# Designing a minibinder against a YchJ-like protein

The target is a YchJ-like middle NTF2-like domain-containing protein from Sphingobacterium.

Target sequence: MIKANDACPCCSGSAFSECCQLIHLSPAKAQTAEALMRARYSAFATADIDFLYNTYHPTTKRFQNKNSIRQWAMENKWMQLVILKSTIHTVEFEAHYLDANMEVQVHHEKSTFKKQGELWYYVDGH

Starting binder sequence: QHYDEPKFIRIFDDAFDEMLEAARQAGASDKQIAAMERKLARKRKKFIRKFKRFVRKNDRRIAAQQ

Predicted structure:
């Protein structure tokens, strides 16, 4: 279990309580797409499934399944987030994790985000 | 970008210990445990090499973007 004073899972270099935990407690504190992406990664690492589900954009949220999100978050050991490129509405990243077979895997994604009102939402990735 | 090699080694080692403990609870013999330890030790060495290679590659990528 991650503690408030531990380094944030998103690899920003800040403590969790000063970084992604603030956004988990108040999603409006994500001021950019990258900030939301980092908070979503930290939510995978801490199994905060409600945060992951509720930050999907309405256009894609209806296709999501909480049990599938939970399974993906919990079956892997999340190790490193690397931001490759950020724009206003996109984040390209690598997530490095240890799978159930003790093999290091890299998930690469270019994720799309939209701001609706004062909140950023994750739309989809490819 | 922030890398924490000791943390990543701890994550691997904790998962390693969990796998061995689960095998012991399932009735694995001492010989079976020793074989698992050798296999996981090889994976550990490979993991550390891959991590160091990744760090060098990523540092070069970041430098090239500046």
């Amino acid at each position: 279990m991650i503690k408030a004073n531990d380094a944030c899972p998103c690899c920003s270099g800040s403590a969790f309580s000063e970084c992604c935990q603030l956004i988990h407690l108040s999603p409006a504190k994500a001021q950019t797409a990258e900030a939301l992406m980092r908070a979503r990664y930290s939510a995978f690492a801490t199994a905060d499934i409600d945060f992951l589900y509720n930050t999907y954009h309405p256009t894609t949220k209806r296709f999501q399944n909480k049990n599938s999100i939970r399974q993906w978050a919990m079956e892997n050991k999340w190790m490193q987030l690397v931001i490759l490129k950020s724009t206003i509405h996109t984040v390209e990243f690598e997530a490095h994790y240890l799978d159930a077979n003790m093999e290091v895997q890299v998930h690469h994604e270019k994720s799309t985000f939209k701001k609706q009102g004062e909140l950023w939402y994750y739309v989809d990735g490819h | 970008q922030h890398y924490d090699e000791p943390k990543f080694i701890r994550i691997f080692d904790d998962a390693f210990d969990e796998m061995l403990e689960a095998a012991r609870q399932a009735g694995a013999s001492d010989k079976q445990i020793a074989a698992m330890e050798r296999k996981l030790a090889r994976k550990r060495k490979k993991f550390i090499r891959k991590f160091k290679r990744f760090v060098r590659k990523n540092d070069r990528r970041i430098a090239a973007q500046q």

Every structure and outcome here is a computed prediction about the interface, not a laboratory measurement.

## The binder's N-terminal loop and helix faces

Round 1. What does Tyr3Leu + Phe16Ala do to the starting binder?

Result: Predicted affinity rises, and this design becomes the template, the running best on which edits are made. In the binder's loop, leucine rests against target Gln80 as tyrosine did. Position 16 in helix 1 only grazes target Met102 before and after. Neither ring seems necessary, though the two effects cannot be separated.

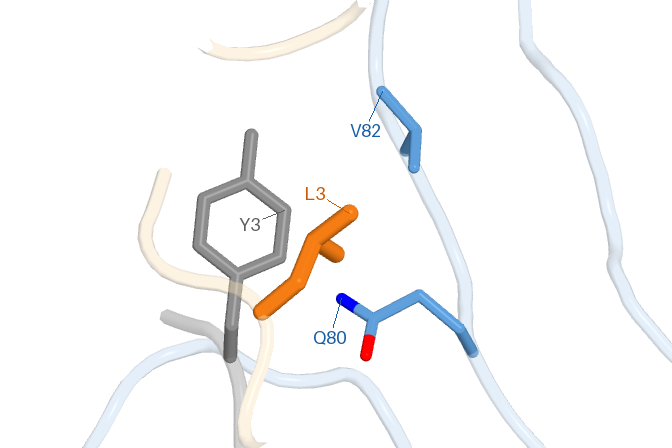
Tyr3Leu beside target Gln80 and Val82, with the old side chain gray, the new one orange and target residues blue. In every panel, a dashed line is a polar contact in that particular model; the text follows the consensus of the predictions, so the two can differ.

Round 2. How does Phe8Asp + Lys43Arg + Phe47Leu fare?

Result: The set is predicted to be damaging. Asp8 in helix 1 still meets target Met79 and Gln80. In helix 2, Arg43 keeps the salt bridge to target Glu103, and Leu47 stays against target Met79 and Val104. Since these contacts survive, the cost may come from a carboxylate beside methionine or thinner packing at position 47.

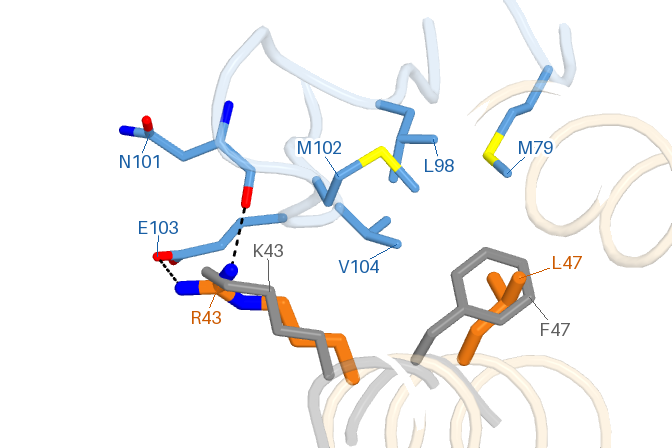
Lys43Arg and Phe47Leu with target Met79, Glu103, Val104 and their neighbours.

Round 3. What follows from Ile11Trp in helix 1?

Result: Predicted affinity falls. Isoleucine touches target Met79, while tryptophan also reaches target Lys77 and Leu98. However, binder Phe8 loses target Gln80 and binder Lys43 loses target Met102, suggesting that the bulky ring disturbs the fit elsewhere.

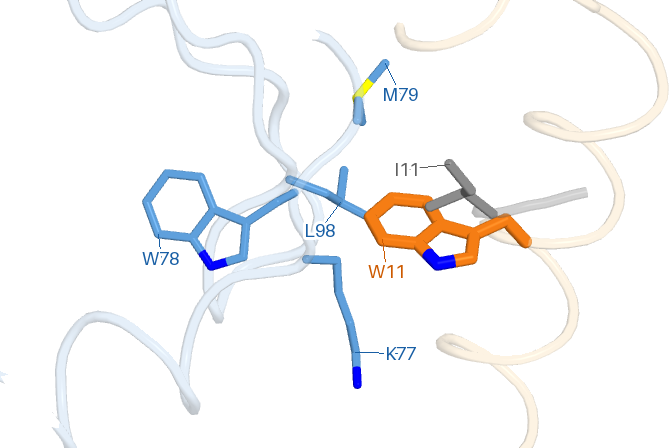
Ile11Trp among target Lys77, Trp78, Met79 and Leu98.

Round 4. What happens with Gln1Ile + Arg61Asn + Gln65Leu, at the binder's two ends?

Result: Predicted affinity falls sharply. Binder Gln1 gives up a hydrogen bond to the backbone of target Leu81, Arg61 its packing against target Val82, and Gln65 a faint touch on target Leu84. None of the replacements holds a lasting contact, so both ends may be less well anchored.

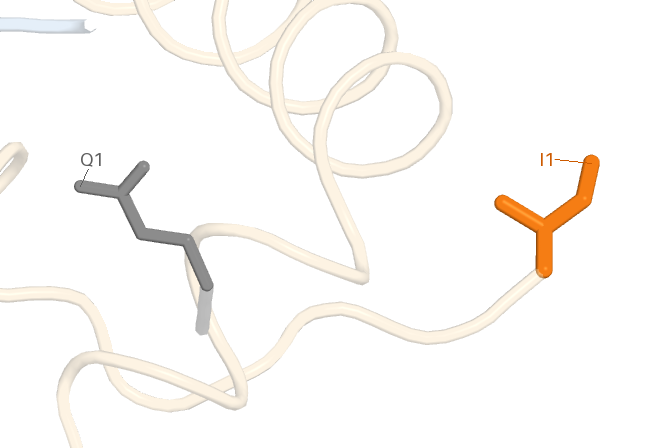
Gln1Ile, with the old binder laid onto the new pose and no target residue near enough to draw.

Round 5. How does the template respond to Leu3Ala + Lys57Asn?

Result: The pair is predicted to be damaging. Alanine no longer reaches target Gln80, and neutral asparagine in helix 2 drops lysine's salt bridge to target Glu94. Either loss could be responsible.

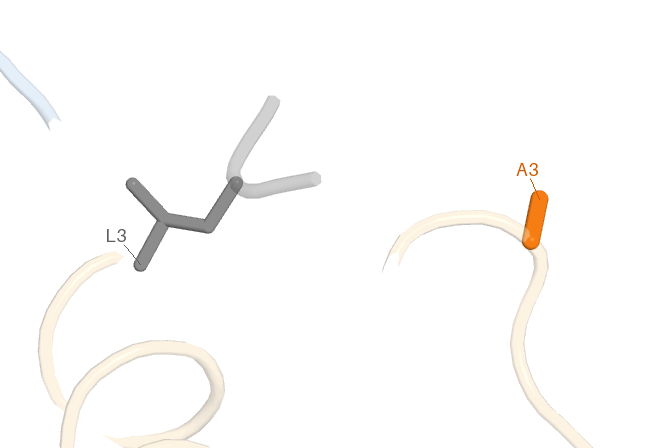
Leu3Ala, with the old binder overlaid on the new pose and no target residue within drawing range.

## Around target Met79, Gln80 and Glu94

Round 6. What is the effect of Phe8Met?

Result: Predicted affinity rises sharply, making this the template. Methionine lies against target Met79 and Gln80, as phenylalanine did. The backbones of binder His2 and Asp4 now hydrogen-bond to target Gln80, and binder Leu3 reaches target His96. The flexible side chain may let the loop settle against the target's strands.

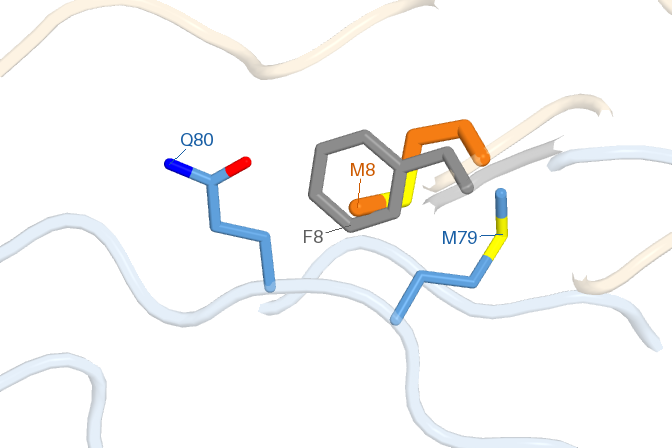
Phe8Met beside target Met79 and Gln80.

Round 7. What comes of Asp4Leu + Ala16Leu + Lys50Arg?

Result: The combination is predicted to be very damaging. Leu16 only brushes target Met102, as alanine did, and Arg50 preserves lysine's contacts with target Val104. The visible change is in the loop, where binder positions 1, 2 and 4 lose their hydrogen bonds to target Leu81 or Gln80. No single edit can be blamed.

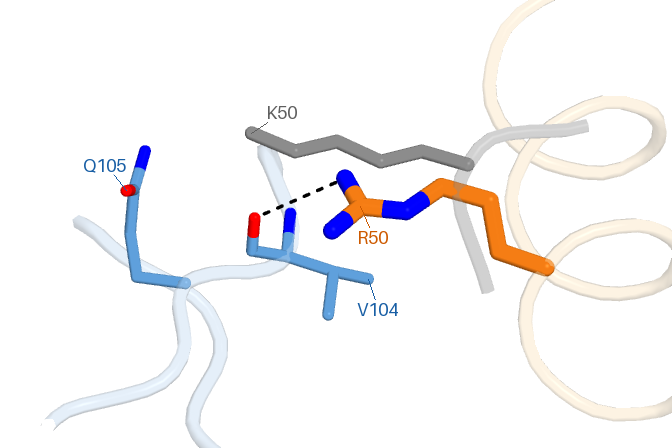
Lys50Arg beside target Val104 and Gln105.

Round 8. How does Arg61Phe, late in helix 2, compare with the template?

Result: Predicted affinity falls steeply. Arginine lies along target Leu84 and forms a salt bridge with target Glu94, whereas phenylalanine merely skims the leucine and cannot pair with the acid. The binder's loop contacts also shift. This site appears to suit a long side chain with a positive tip.

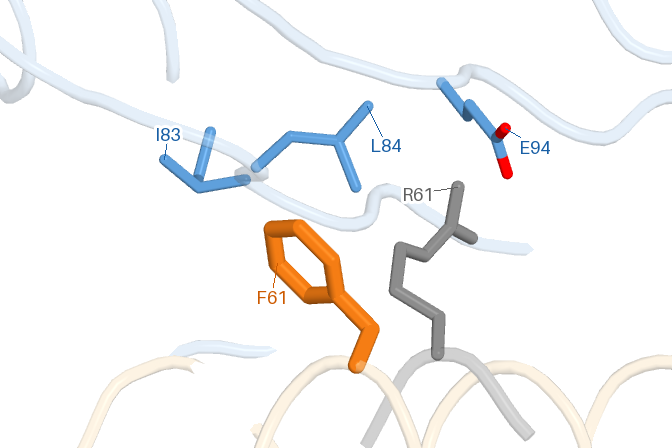
Arg61Phe with target Ile83, Leu84 and Glu94.

Round 9. What does Gln1Phe + Arg61His do?

Result: These edits are predicted to be strongly damaging. Phe1 exchanges the hydrogen bond to target Leu81 for packing against target Val82. His61, shorter than arginine and mostly neutral, loses the bridge to target Glu94 and scarcely reaches target Leu84. The loop's backbone bonds to target Gln80 also disappear, and the new packing apparently cannot compensate.

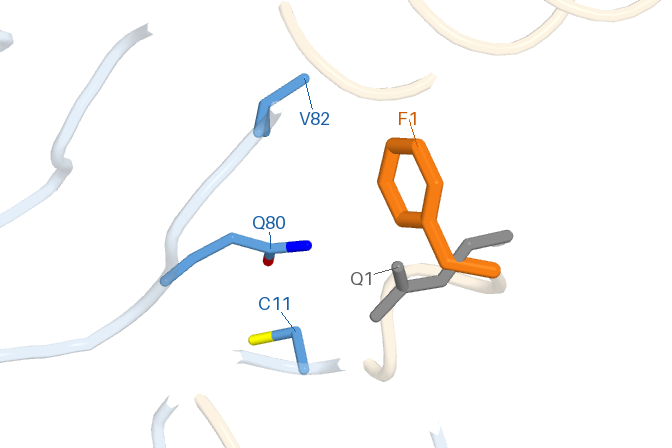
Gln1Phe near target Cys11, Gln80 and Val82, with the old binder overlaid on the new pose.

Round 10. What happens with Leu3Thr?

Result: Predicted affinity falls. Leucine contacts target Gln80 and His96, but the smaller, more polar threonine only grazes the glutamine. Binder His2 and Asp4 lose their backbone bonds to it as well, suggesting that a larger hydrophobic side chain helps seat the loop.

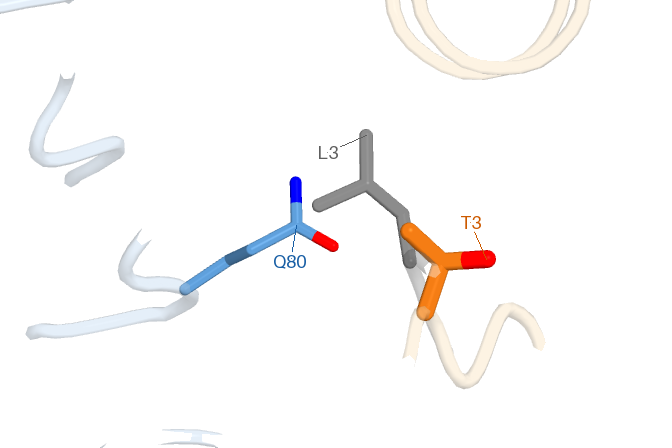
Leu3Thr near target Gln80, with the old binder overlaid on the new pose.

Round 11. How does Met8Ile fare?

Result: The edit is predicted to be damaging. Isoleucine keeps target Met79 but loses target Gln80, and binder His2 trades that glutamine for target Cys11 and Gly13. Branching next to the backbone may fit this helical position poorly.

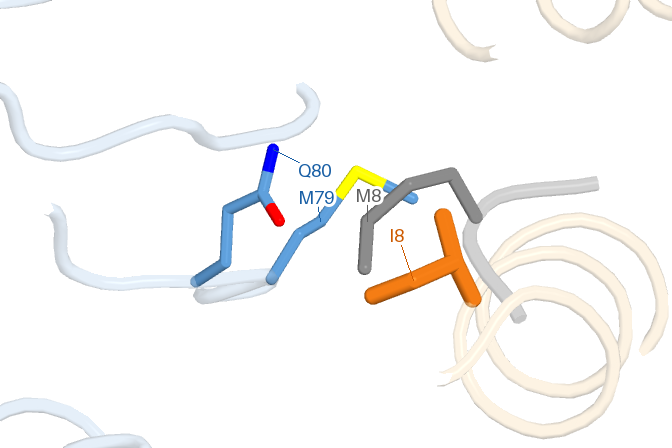
Met8Ile beside target Met79 and Gln80.

## Around target His96 and Val104

Round 12. What follows from Lys50His in helix 2?

Result: Predicted affinity falls. Both side chains touch target Val104, but lysine hydrogen-bonds to its backbone, while histidine bonds to target His96 instead. Binder Leu3 loses that same target histidine, and other loop contacts go too. Lysine's reach may suit the site better.

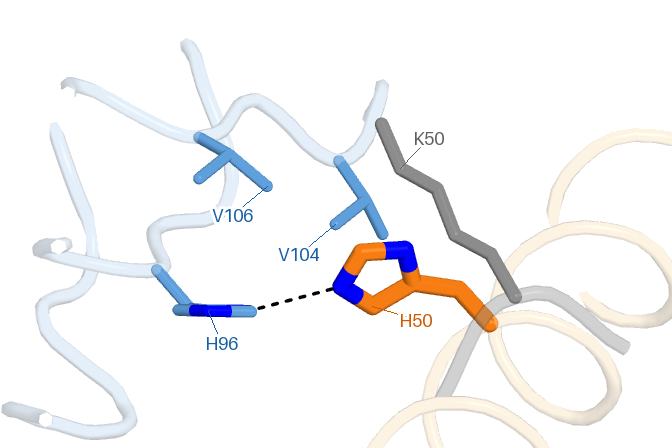
Lys50His with target His96, Val104 and Val106, the old binder overlaid on the new pose.

Round 13. What is the effect of His2Ser + Met8Tyr + Lys46Asn?

Result: The set is predicted to be tolerated, with no clear change, and the template stays. Ser2 retains the bond to target Gln80, which uses the binder's backbone. Tyr8 keeps methionine's partners and adds packing and a hydrogen bond with target His96, while Asn46 forfeits a salt bridge to target Glu103. Gains and losses may cancel.

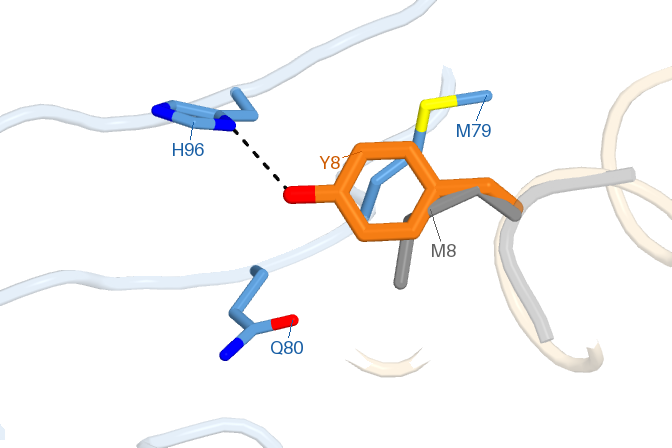
Met8Tyr with target Met79, Gln80 and His96.

Round 14. How does the template respond to Met19Leu + Phe54Val + Arg61Asn?

Result: Together they are predicted to be damaging. Leu19 in helix 1 has only a faint hold on methionine's partner, target Met102. Val54 in helix 2 keeps target His96 but loses target Val104 and Val106, and Asn61 lets go of target Leu84 and Glu94. Each replacement is shorter, so lost reach is a plausible cause.

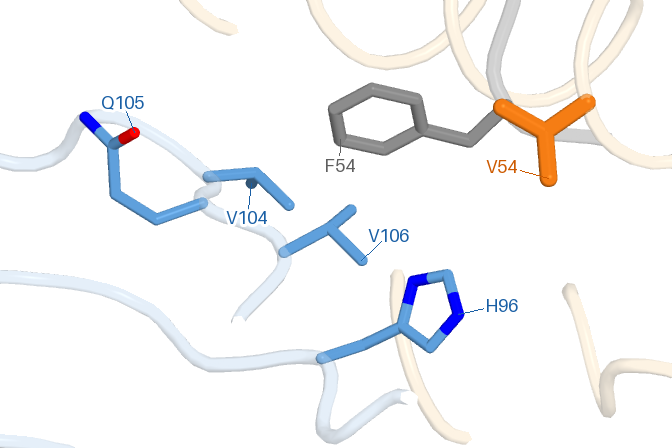
Phe54Val with target His96, Val104, Gln105 and Val106.

Round 15. What comes of Phe54Leu?

Result: The edit is predicted to be advantageous and joins the template. Leucine retains the ring's contacts with target Val104 and Val106 while giving up target His96. An aliphatic side chain may nest better against the valines, but the contacts alone do not explain the gain.

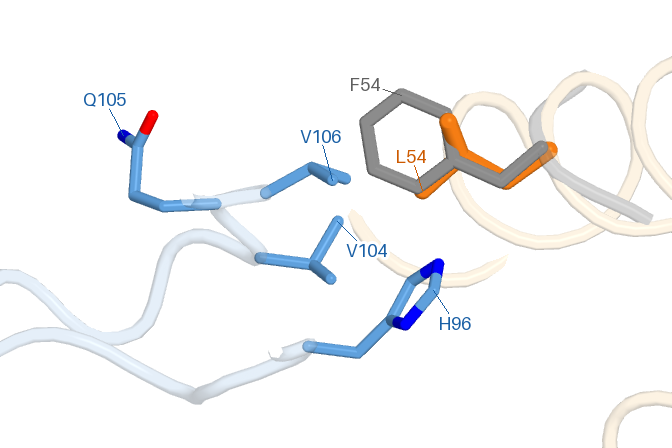
Phe54Leu with target His96, Val104, Gln105 and Val106.

## Where the binder's loop and first helix meet the strands

Round 16. What does Leu3Ile + Met8Leu + Phe51Val do?

Result: Predicted affinity rises, and all three edits enter the template. Ile3 keeps target Gln80 but not His96, Leu8 keeps target Met79 but not Gln80, and Val51 brushes target Met79 where phenylalanine had no stable partner. Binder Leu54 gains target His96, and binder Lys57 pairs with target Glu94. The loop's hydrogen bonds to the target vanish, so better seating of helix 2 may outweigh them.

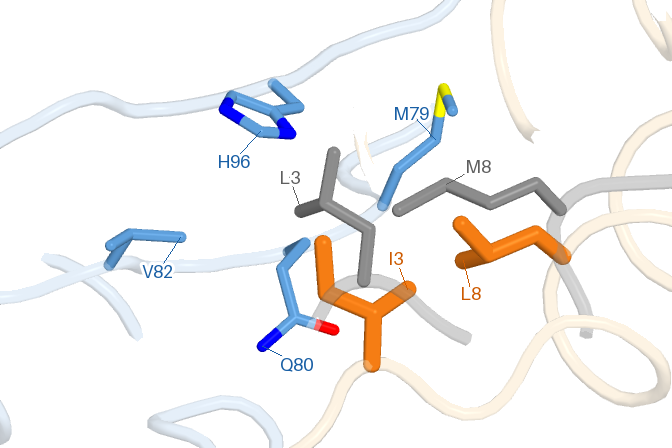
Leu3Ile and Met8Leu with target Met79, Gln80, Val82 and His96.

Round 17. How does Gln1Trp + Ile3Ala + Phe12Ile fare?

Result: There is a large fall in predicted affinity. Trp1 settles against target Cys11 and Gln80, Ala3 loses that glutamine, and Ile12 keeps phenylalanine's partners, target Leu98 and Met102. Helix 2 loses contacts with target Leu84, Glu94 and Val106. This fits a need for bulk at position 3 without isolating it.

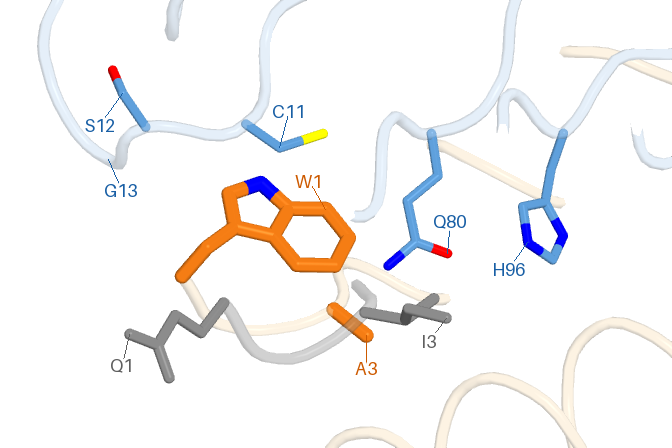
Gln1Trp and Ile3Ala with target Cys11, Ser12, Gly13, Gln80 and His96.

Round 18. What happens with Ile11Ser?

Result: The edit is predicted to be damaging. Serine still touches target Met79, and polar contacts appear elsewhere, so the contact pattern offers no clear cause. A small hydroxyl side chain probably covers the hydrophobic methionine less well.

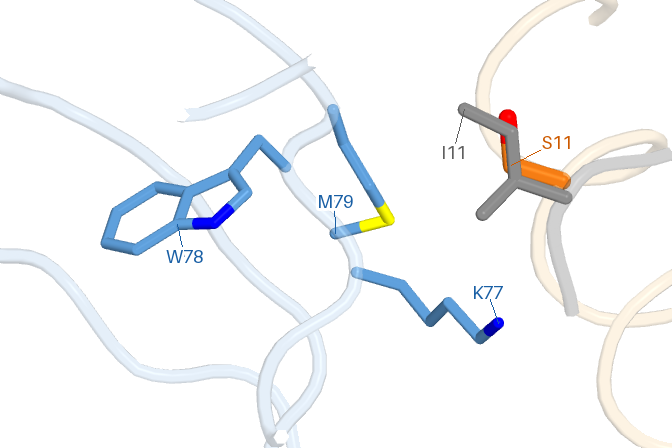
Ile11Ser beside target Lys77, Trp78 and Met79.

Round 19. What is the effect of Leu8Arg + Phe12Tyr?

Result: Predicted affinity is essentially unchanged, and the template is kept. Arg8 stays against target Met79 and adds hydrogen bonds to target Gln80 and His96, while Tyr12 retains target Leu98 and Met102. Binder Arg61 replaces Lys57 as the partner of target Glu94. Binder Ile3 loses target Gln80, perhaps offsetting the new bonds.

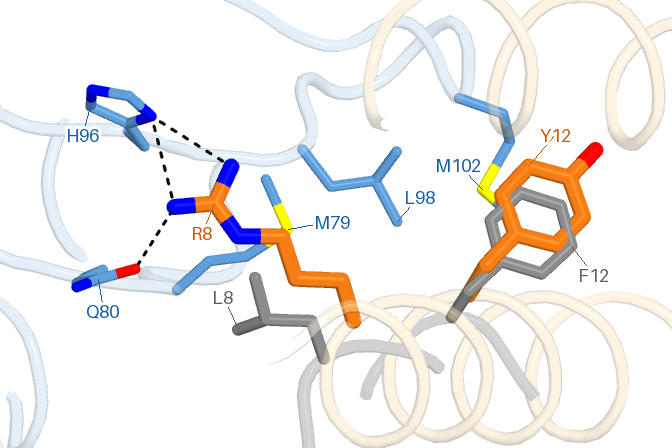
Leu8Arg and Phe12Tyr with target Met79, Gln80, His96, Leu98 and Met102.

## The whole interface

The best design overall is the template from round 16, with predicted affinity far above the start. It carries Tyr3Ile + Phe8Leu + Phe16Ala + Phe51Val + Phe54Leu.

Final binder sequence: QHIDEPKLIRIFDDAADEMLEAARQAGASDKQIAAMERKLARKRKKFIRKVKRLVRKNDRRIAAQQ

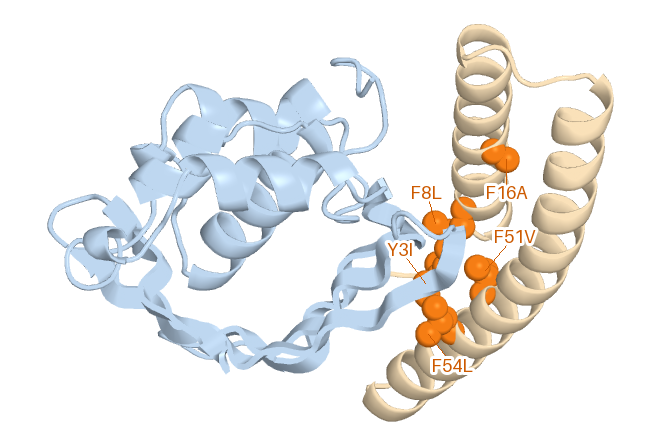
The final complex, with the target pale blue, the binder pale orange and side chains that differ from the start as orange spheres.

The predictions favor a binder that covers the target's strands with mostly medium-sized hydrophobic side chains. That means leucine or isoleucine at position 3 against target Gln80, isoleucine at 11 against target Met79, and leucine at 54 near target His96 and Val106. At position 8, methionine is favored over phenylalanine and isoleucine, while leucine, tyrosine and arginine are accommodated alongside other edits. Binder Phe12, Ala15, Met19, Leu40 and Phe47 complete the cover around target Leu98, Met102 and Val104, though none is tested alone.

Around this patch, the favored design places complementary charges: binder Glu18 by target Lys77, Lys43 by target Glu103, and Lys57 by target Glu94. Single edits support keeping binder Lys50 by target Val104 and, especially, Arg61 by target Leu84.

The predictions disfavor small residues at position 3, tryptophan or serine at 11, histidine at 50, and neutral replacements at 61. Hydrophobic replacements for binder Gln1 also warrant caution, since every combination containing one is predicted to be very damaging.